Mutating a helical minibinder against an archaeal nucleotidyltransferase domain

The starting design was an 85-residue minibinder that laid two helices against a helical patch of its target, a nucleotidyltransferase domain-containing protein from a Thermoproteota archaeon. Its first helix made most of the contacts, and its second covered one side of the site. The structures and effects described here are computed predictions, and none has been tested experimentally.

Target sequence: MIEKLREVLEEEENVVVAYLYGSRARGDFHEKSDVDIAVLVRDLPSPEENPFYEVDLSLKLSRATGADVEVKVLNDKPLVFLCQVLRHGKLIISKDEGMRVKFEASTLDRCMDFRPFLETYNRIRERRMEWR

Starting design: MSAELLIAELEFFLDKVNEYMRYYRRQRREIEERRRRRGDDDDDDDAADDLLLEVYDEKLERFKKRKDELESEIQAFREELRKSQ

A model of the two together, with the target as the first chain:
């Protein structure tokens, strides 16, 4: 499966970096778990010009692998999502080291600046878990 | 969050900072070698390289500050963990 994902993603000129994240990256998945892929692209498609880019790529990967693949484009996602991918994602494609380092380094800086917020959020989640 | 989990998170960020600093140092060395090969004949190329060196030096400075902050925090939490044992 991962090799097939790599093959298709290598042929996608707009895809520069790709990460596997979610349950499959953590190793706690089962057969019907989604395959979560995050991609960094060269040119972010305008929502007005191509609102279906993520869906089209998801369908292409799902057909190639036989799995339920969901693609998210990193270029326009909120910081909390980027932090999760940076921390927990597994790199599967890196076509341009410079673009990858630039993206990851900038994201890491932002994640570290928001760390008090993330710690407060996690503390609230842990209290709710204890409540049960 | 336990102290052990927090220390592990900080060490992950520290490893990433070190990786990025190694990349930028490598880019700086490549530019310096490129300038040595060219010699004095290309003033416009030297000016462009100077701008790139400035950008990379700024990034290295920023990550040096991050590295120092992370190392200080890791040390503080390790000390607190030792006192609690």
């Amino acid at each position: 499966m991962i090799e097939k994902l790599r093959e298709v993603l290598e042929e996608e000129e707009n895809v520069v970096v790709a990460y596997l994240y979610g349950s499959r990256a953590r190793g706690d998945f089962h057969e019907k778990s989604d395959v979560d892929i995050a991609v960094l692209v060269r040119d972010l498609p305008s929502p007005e010009e191509n609102p279906f880019y993520e869906v089209d790529l998801s369908l292409k990967l799902s057909r190639a692998t036989g799995a339920d693949v969901e693609v998210k484009v990193l270029n326009d996602k909120p910081l909390v999502f980027l932090c999760q991918v940076l921390r927990h994602g597994k790199l599967i494609i890196s076509k341009d080291e410079g673009m990858r380092v630039k993206f990851e380094a900038s994201t890491l800086d932002r994640c570290m600046d928001f760390r008090p917020f993330l710690e407060t959020y996690n503390r609230i989640r842990e209290r709710r878990m204890e409540w049960r | 969050m336990s102290a052990e989990l927090l220390i592990a998170e900080l060490e992950f960020f520290l490893d990433k900072v070190n990786e990025y600093m190694r990349y930028y140092r490598r880019q700086r060395r490549e530019i310096e070698e490129r300038r040595r090969r060219r010699g004095d004949d290309d003033d416009d190329d030297d000016a462009a390289d100077d701008l790139l060196l400035e950008v990379y030096d700024e990034k290295l400075e920023r990550f040096k500050k991050r590295k120092d902050e992370l190392e200080s925090e890791i040390q503080a939490f390790r000390e607190e963990l030792r006192k609690s044992q």

Each step mutated the parent sequence, meaning the best binder so far, and was compared with it. All mutations were in the binder, and residues numbered 86 or higher belong to the target.

The first step, K83R, changed a second-helix lysine with no lasting target contact. This binder was predicted to bind about as strongly as the parent sequence, which was kept. The arginine found no partner either, which probably explains the tie.

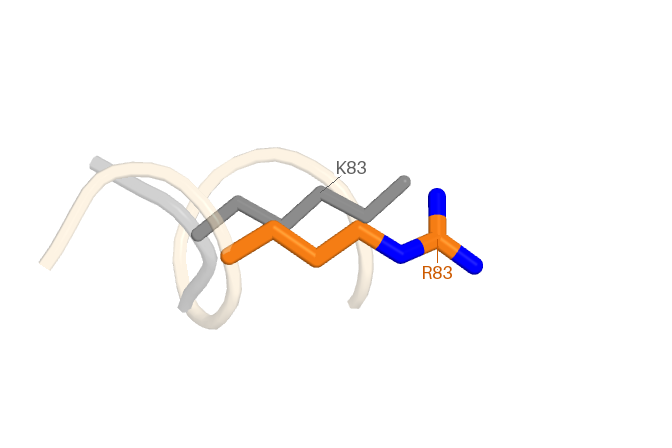
K83R has no target residue near enough to draw; close-ups show old side chains in gray, new ones in orange and target residues in blue. Here and below, any dashes link polar atoms that lie close in one sampled model; the discussion ignores those that don't recur across predictions.

Y20G removed a first-helix tyrosine that lay against target V101, E104, A105 and L108 and hydrogen-bonded to E104. Predicted binding worsened sharply, and the binder could not be placed reliably. Glycine probably left a hollow in the interface, and it also tends to loosen helices.

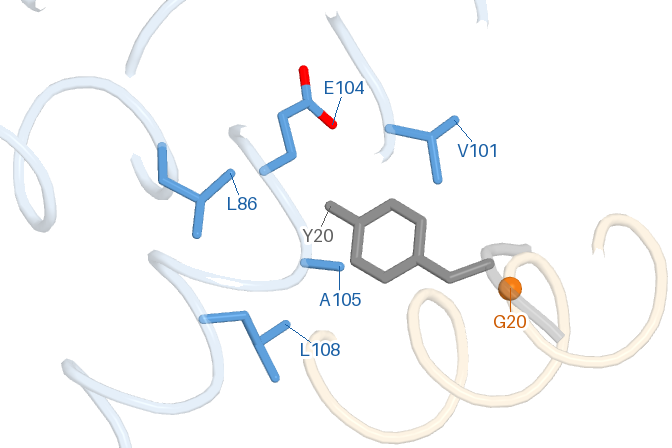
Y20G, overlaid on the earlier pose, with target V101, E104, A105 and L108.

E9V, K16D, E19D and R26K altered first-helix residues that formed salt bridges with target R87, E104, R100 and E97, respectively. The outcome was a large predicted loss of binding, with no dependable pose. Aspartate at 16 may have repelled E104, though no mutation was isolated.

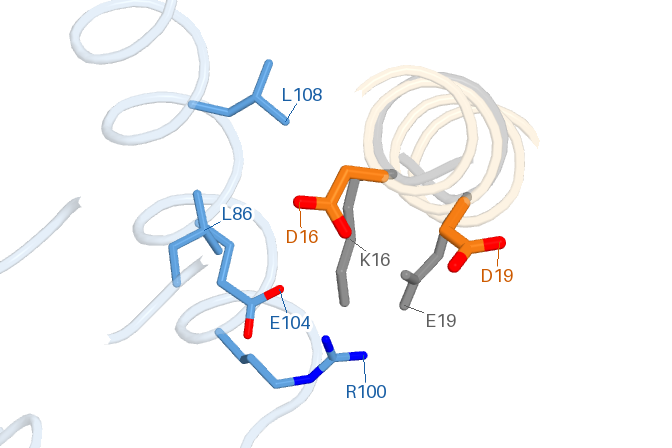
K16D and E19D, overlaid on the earlier pose, with target L86, R100, E104 and L108.

E19R reversed the charge facing target R100, while L70Y enlarged a second-helix leucine resting on target M112. The computed verdict was a heavy loss, and the binding arrangement became uncertain. Repulsion between the arginines was one plausible cause, and a poorly fitting tyrosine another.

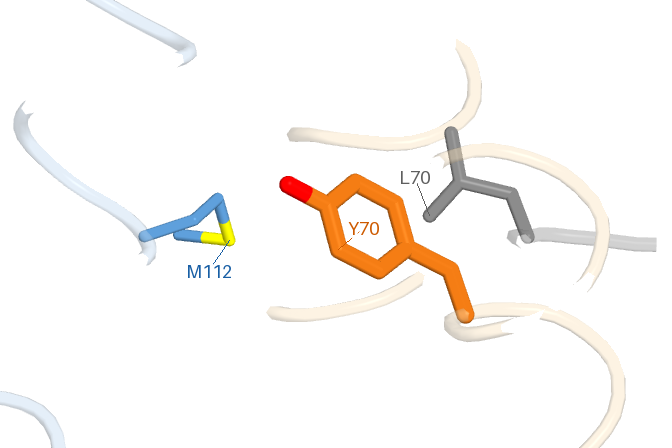
L70Y beside target M112.

K16E came with R66L. Binder K16 had paired with target E104 and touched L108 near R100, while R66, on the second helix, had bridged to D109 and D113, hydrogen-bonded to the D109 backbone and leaned on M112. Following these mutations, the modelled complex was far less stable and had no clear geometry. Neither replacement could pair with the acidic partners, a likely cost.

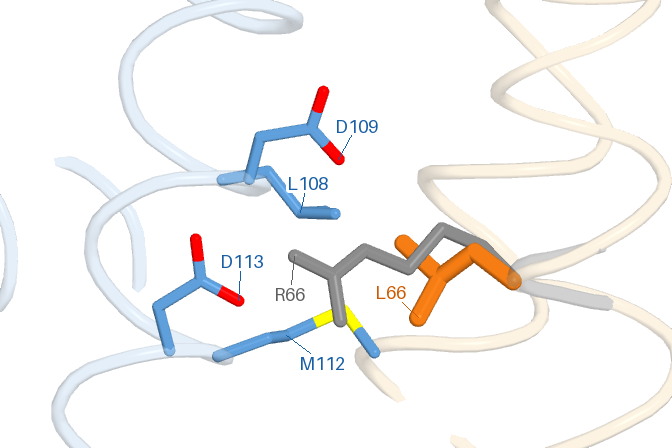
R66L, overlaid on the earlier pose, with target D109, M112 and D113.

F13M replaced a first-helix ring that touched target R87, L108 and M112. This binder was predicted to bind more strongly and became the parent sequence. Methionine kept only the L108 contact, and binder K16 lost its own contact with L108. A flexible chain may have fitted more easily, but the contacts did not explain the gain.

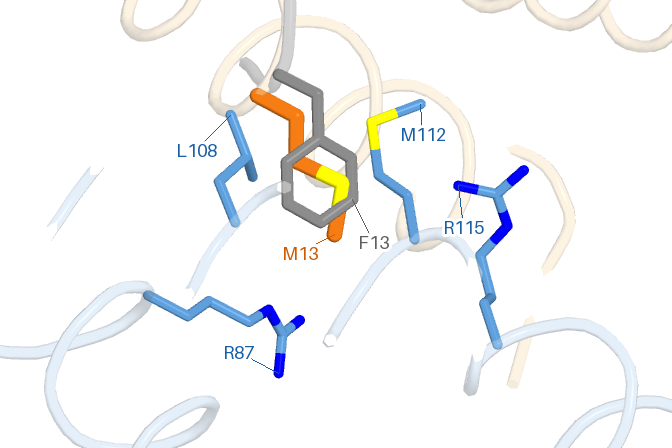
F13M among target R87, L108, M112 and R115.

The next step combined M1L, L10M, F12L and E69R. Binder M1 had no target partner, L10 and E69 grazed target R115 and M112, respectively, and F12 rested on R87. Predicted binding worsened. Of the new residues, only L12 reached the target, just brushing R87. Binder L6, K16 and F77 gained contacts with target Y121, L86 and R125, but K16 lost its bridge to E104. That loss, or the smaller side chain at 12, may have outweighed the additions.

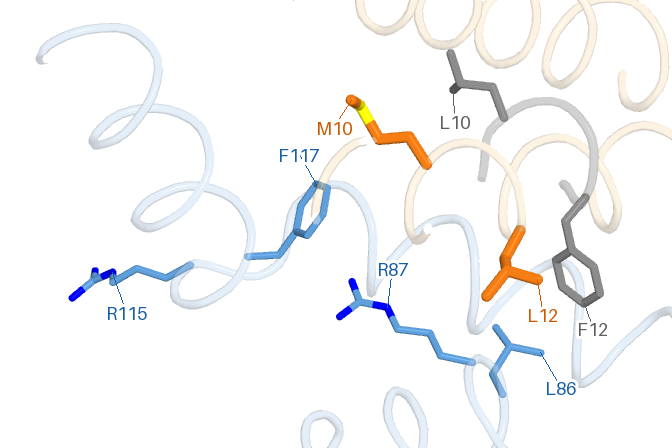
F12L and L10M with target L86, R87, R115 and F117.

E19M alone replaced the glutamate that paired with target R100 near the like-charged E104. The outcome was a large loss of predicted binding, with no trustworthy placement. The attraction to R100 apparently mattered more than any repulsion from E104.

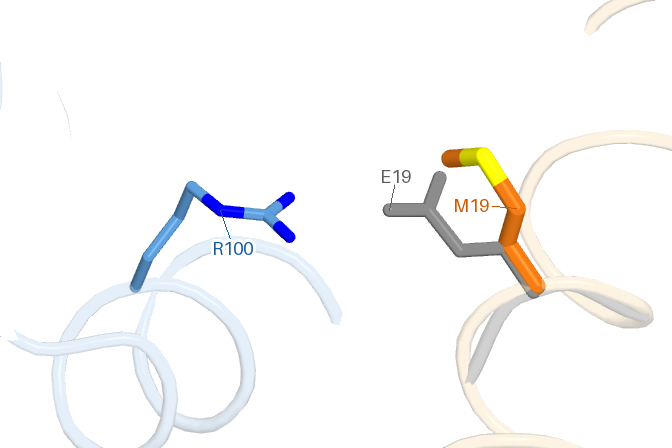
E19M, overlaid on the earlier pose, with target R100.

F12W and Y20I changed the ring on target R87 and the tyrosine spanning V101, E104, A105 and L108. The computed verdict was a gain, and both were carried forward. The binder shifted, with W12 covering target L86, R87 and L108, and I20 sitting on V101 and A105 without the old hydrogen bond. Tryptophan's broad ring probably buried more surface, while isoleucine kept nonpolar contact that glycine could not offer. Their separate contributions remained unknown.

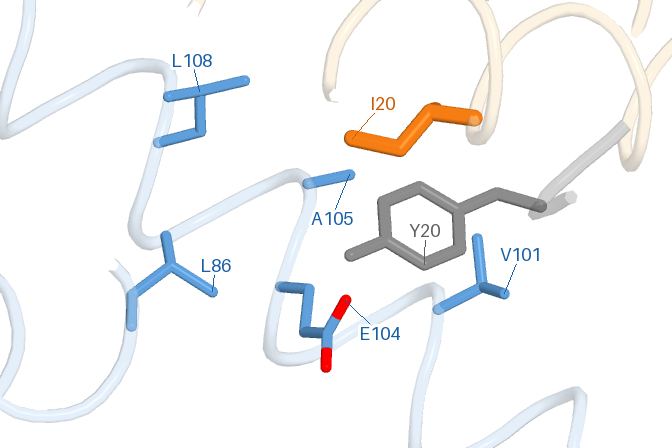
Y20I with target V101, E104, A105 and L108.

W12L, M13T, R62S and R66I followed. These replaced the new tryptophan, a methionine now touching target F117, and both arginines serving the acidic D109 and D113 patch. The complex was predicted to be much less stable, and no convincing pose emerged. Shrinking nonpolar side chains while removing salt bridges probably weakened the hold of both helices.

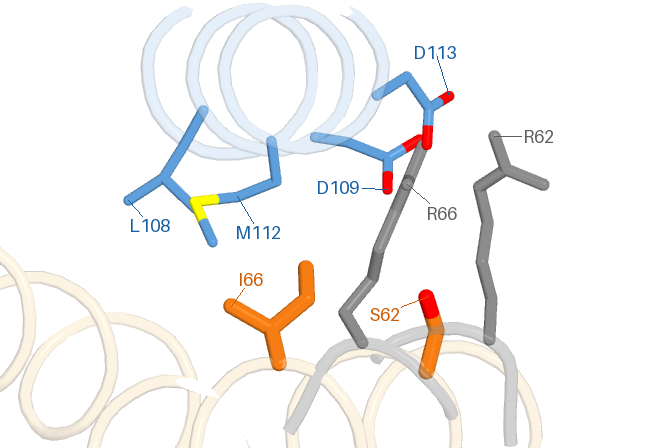
R66I and R62S with target L108, D109, M112 and D113.

D68R and S84Q changed second-helix residues that did not engage the target. This binder was expected to bind about as well as the parent sequence, which stayed in place. The new side chains also went unpartnered, so even a charge reversal seemed to matter little there.

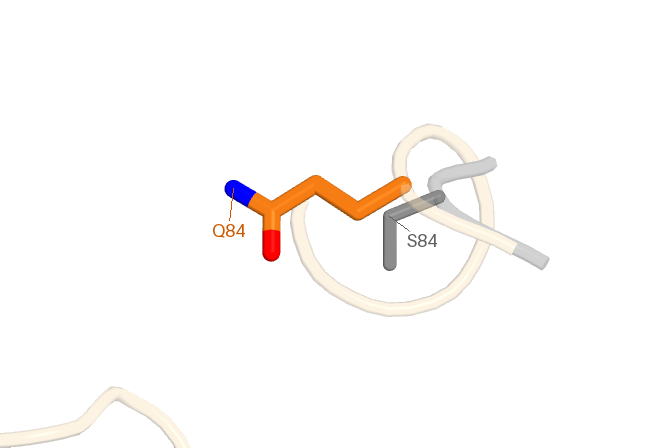
S84Q, with no target residue close enough to show.

K16L replaced the lysine that paired with target E104, touched L108 and sat near the like-charged R100. Modelled binding worsened. Leucine nestled against L86 and L108, but the E104 bridge was gone, as was the one between binder E19 and target R100. The extra nonpolar contact apparently did not repay those losses.

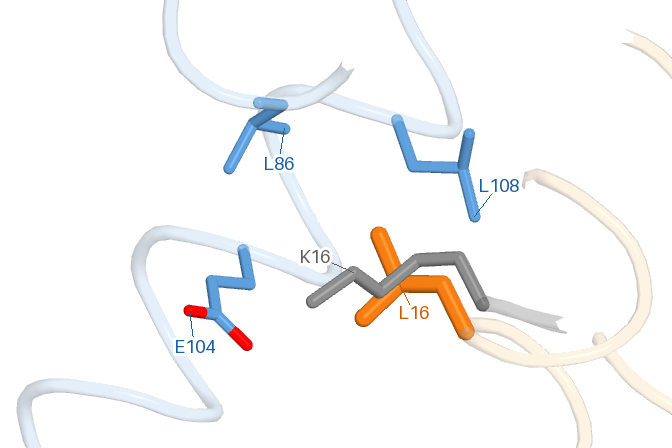
K16L with target L86, E104 and L108.

On the second helix, K59R changed a lysine without a target partner, and R62H an arginine bridged to target D109. The predicted outcome was no real change, and neither was adopted. R59 took over the salt bridge while H62 touched and hydrogen-bonded to D109, suggesting an even trade.

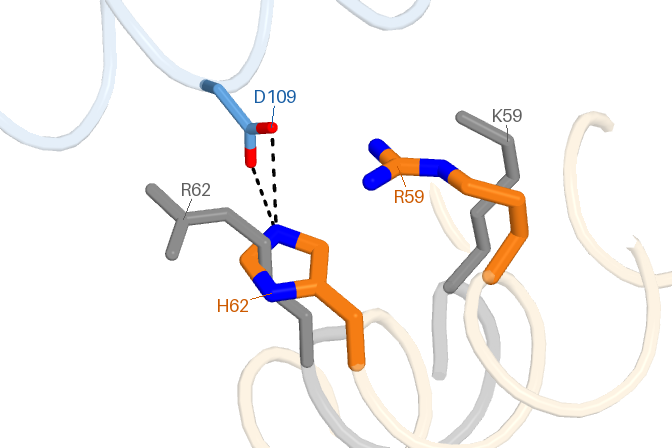
R62H and K59R around target D109.

E9L, Y24K, R62G and E73Y came together. Binder E9 and R62 had paired with target R87 and D109, Y24 had skimmed V101 and A105, and E73 had no stable contact. The computed verdict was a large loss, leaving the binder's position unresolved. Two missing salt bridges and a glycine within a helix were plausible causes.

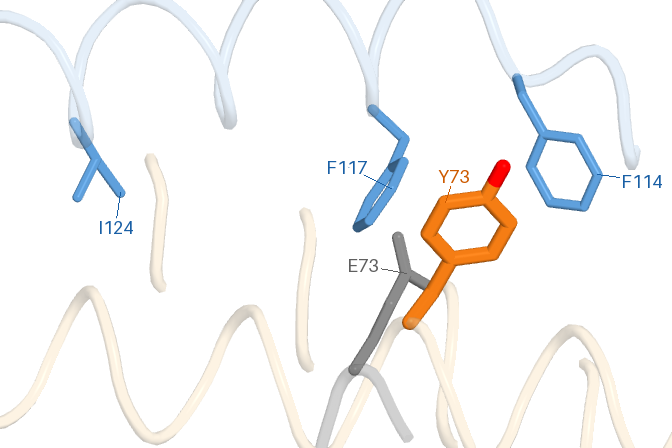
E73Y with target F114, F117 and I124.

Another step joined L6I, E19D, R66K and L70Y. Binder L6 had no regular partner, E19 paired with target R100, R66 held D109 and D113, and both R66 and L70 touched M112. Afterward, the modelled complex was far less stable. I6 reached target F117 and Y121 and D19 kept its bridge, but K66 retained only the D109 bridge and Y70 lost contact. The second helix's reduced grip may have been responsible.

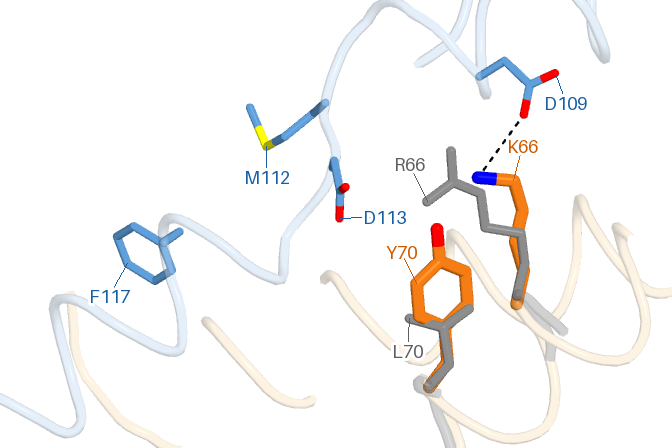
R66K and L70Y with target D109, M112, D113 and F117.

L6N, K16L, Y23R and R26I all fell on the first helix. Binder L6 was unengaged, K16 and R26 paired with target E104 and E97, and Y23 covered E97, G98 and V101. This binder was predicted to bind much more weakly and had no well-defined pose. K16L had already hurt alone, and disturbing the contacts around E97 probably added to the damage.

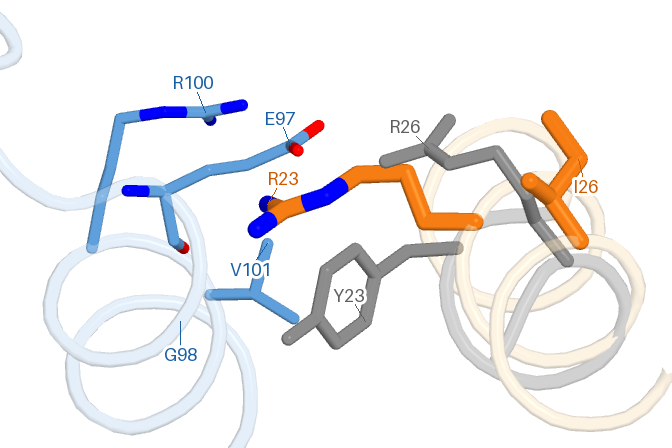
Y23R and R26I, overlaid on the earlier pose, with target E97, G98, R100 and V101.

R62H was then tried alone, replacing the arginine paired with target D109. Predicted binding held, and the parent sequence was unchanged. Histidine hydrogen-bonded to D109, binder F63 also met D109, and M13 reached target L108 and R115. These contacts may have offset the lost salt bridge.

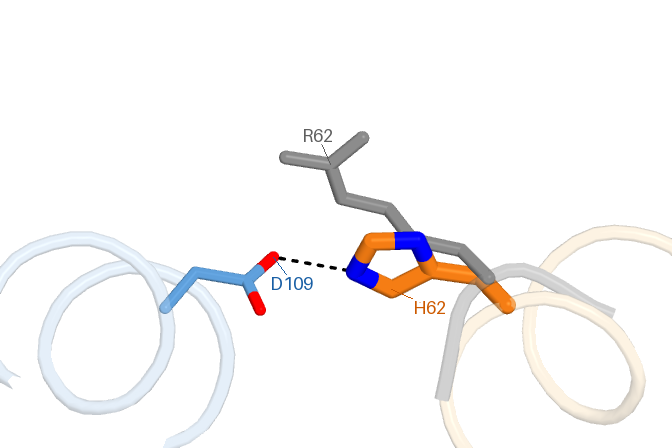
R62H beside target D109.

A3L, R35M and F77L, all at positions without persistent target contact, were combined with R62H opposite target D109. The outcome was a predicted gain in binding, and all four entered the parent sequence. H62 again hydrogen-bonded to D109, while the other three stayed off the target. Binder L10, M13 and F63 gained contacts with target R115, L108 and D109, respectively. Since R62H alone was neutral, its companions probably contributed indirectly, though the contacts did not show how.

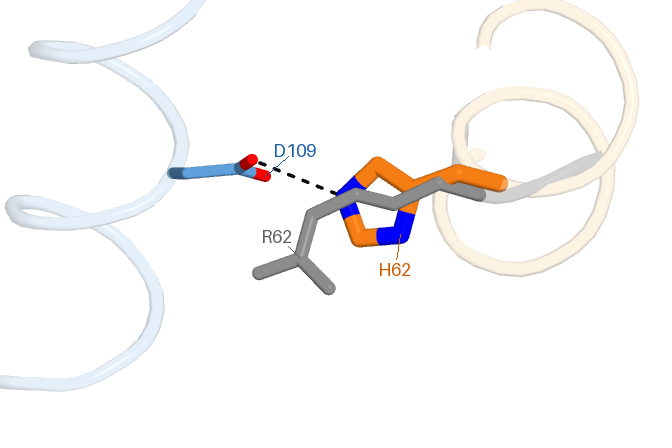
R62H, one of the combined mutations, with target D109.

E19A, Y23H, I31T and E79A changed the partner of target R100, the ring over E97, G98 and V101, and two residues outside the interface. The computed verdict was a loss. A19 made no lasting contact, and H23 kept E97 and V101 but not G98. The missing R100 bridge was a likely cause, as with E19M, although this drop was smaller.

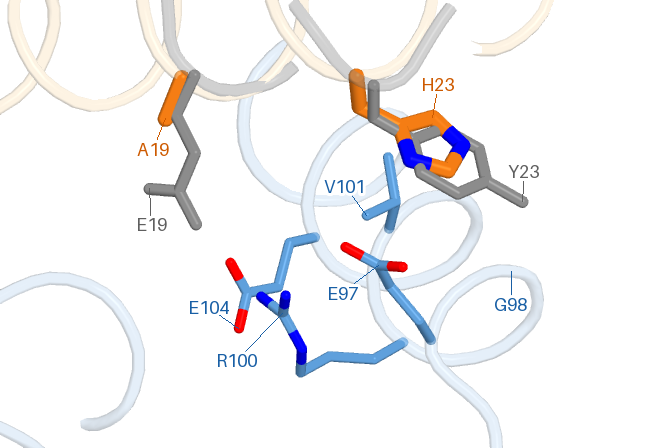
Y23H and E19A with target E97, G98, R100, V101 and E104.

The best design overall carried A3L, F12W, F13M, Y20I, R35M, R62H and F77L. It was predicted to bind far better than the starting design, with a confidently modelled interface.

Final design: MSLELLIAELEWMLDKVNEIMRYYRRQRREIEERMRRRGDDDDDDDAADDLLLEVYDEKLEHFKKRKDELESEIQALREELRKSQ

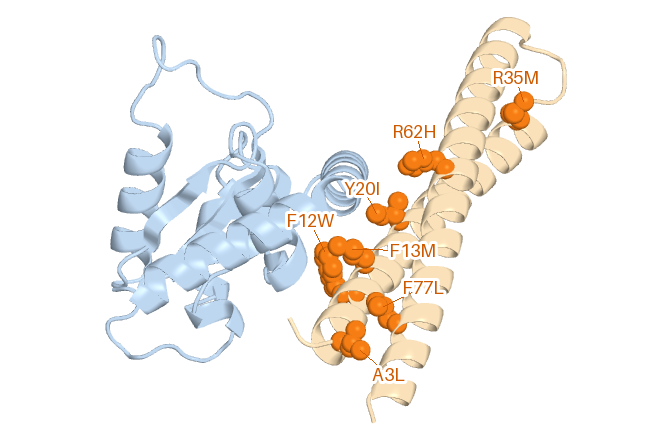
The final complex, with the target in pale blue, the binder in pale orange and side chains that differ from the start as orange spheres.

For this target, the predictions favored a nonpolar core bordered by matched charges. On the binder's first helix, that meant a large aromatic at 12 against target L86, R87 and L108, a flexible methionine at 13 against L108, M112 and R115, and a hydrophobic side chain at 20 over V101 and A105, with Y23 extending the cover to E97 and G98. Single mutations best supported lysine at 16 for target E104 and glutamate at 19 for R100. The bridges from binder E9 to target R87 and from R26 to E97 were also retained, though they were only probed in combinations.

On the second helix, the predictions favored keeping arginine at 66 for target D109 and D113 and leucine at 70 for M112, again judging from combined mutations, while position 62 accepted arginine or histidine opposite D109. They argued against glycine at 20, against combinations that shrank position 12, and above all against neutralizing or reversing the charges at 16 and 19, even in exchange for more nonpolar contact.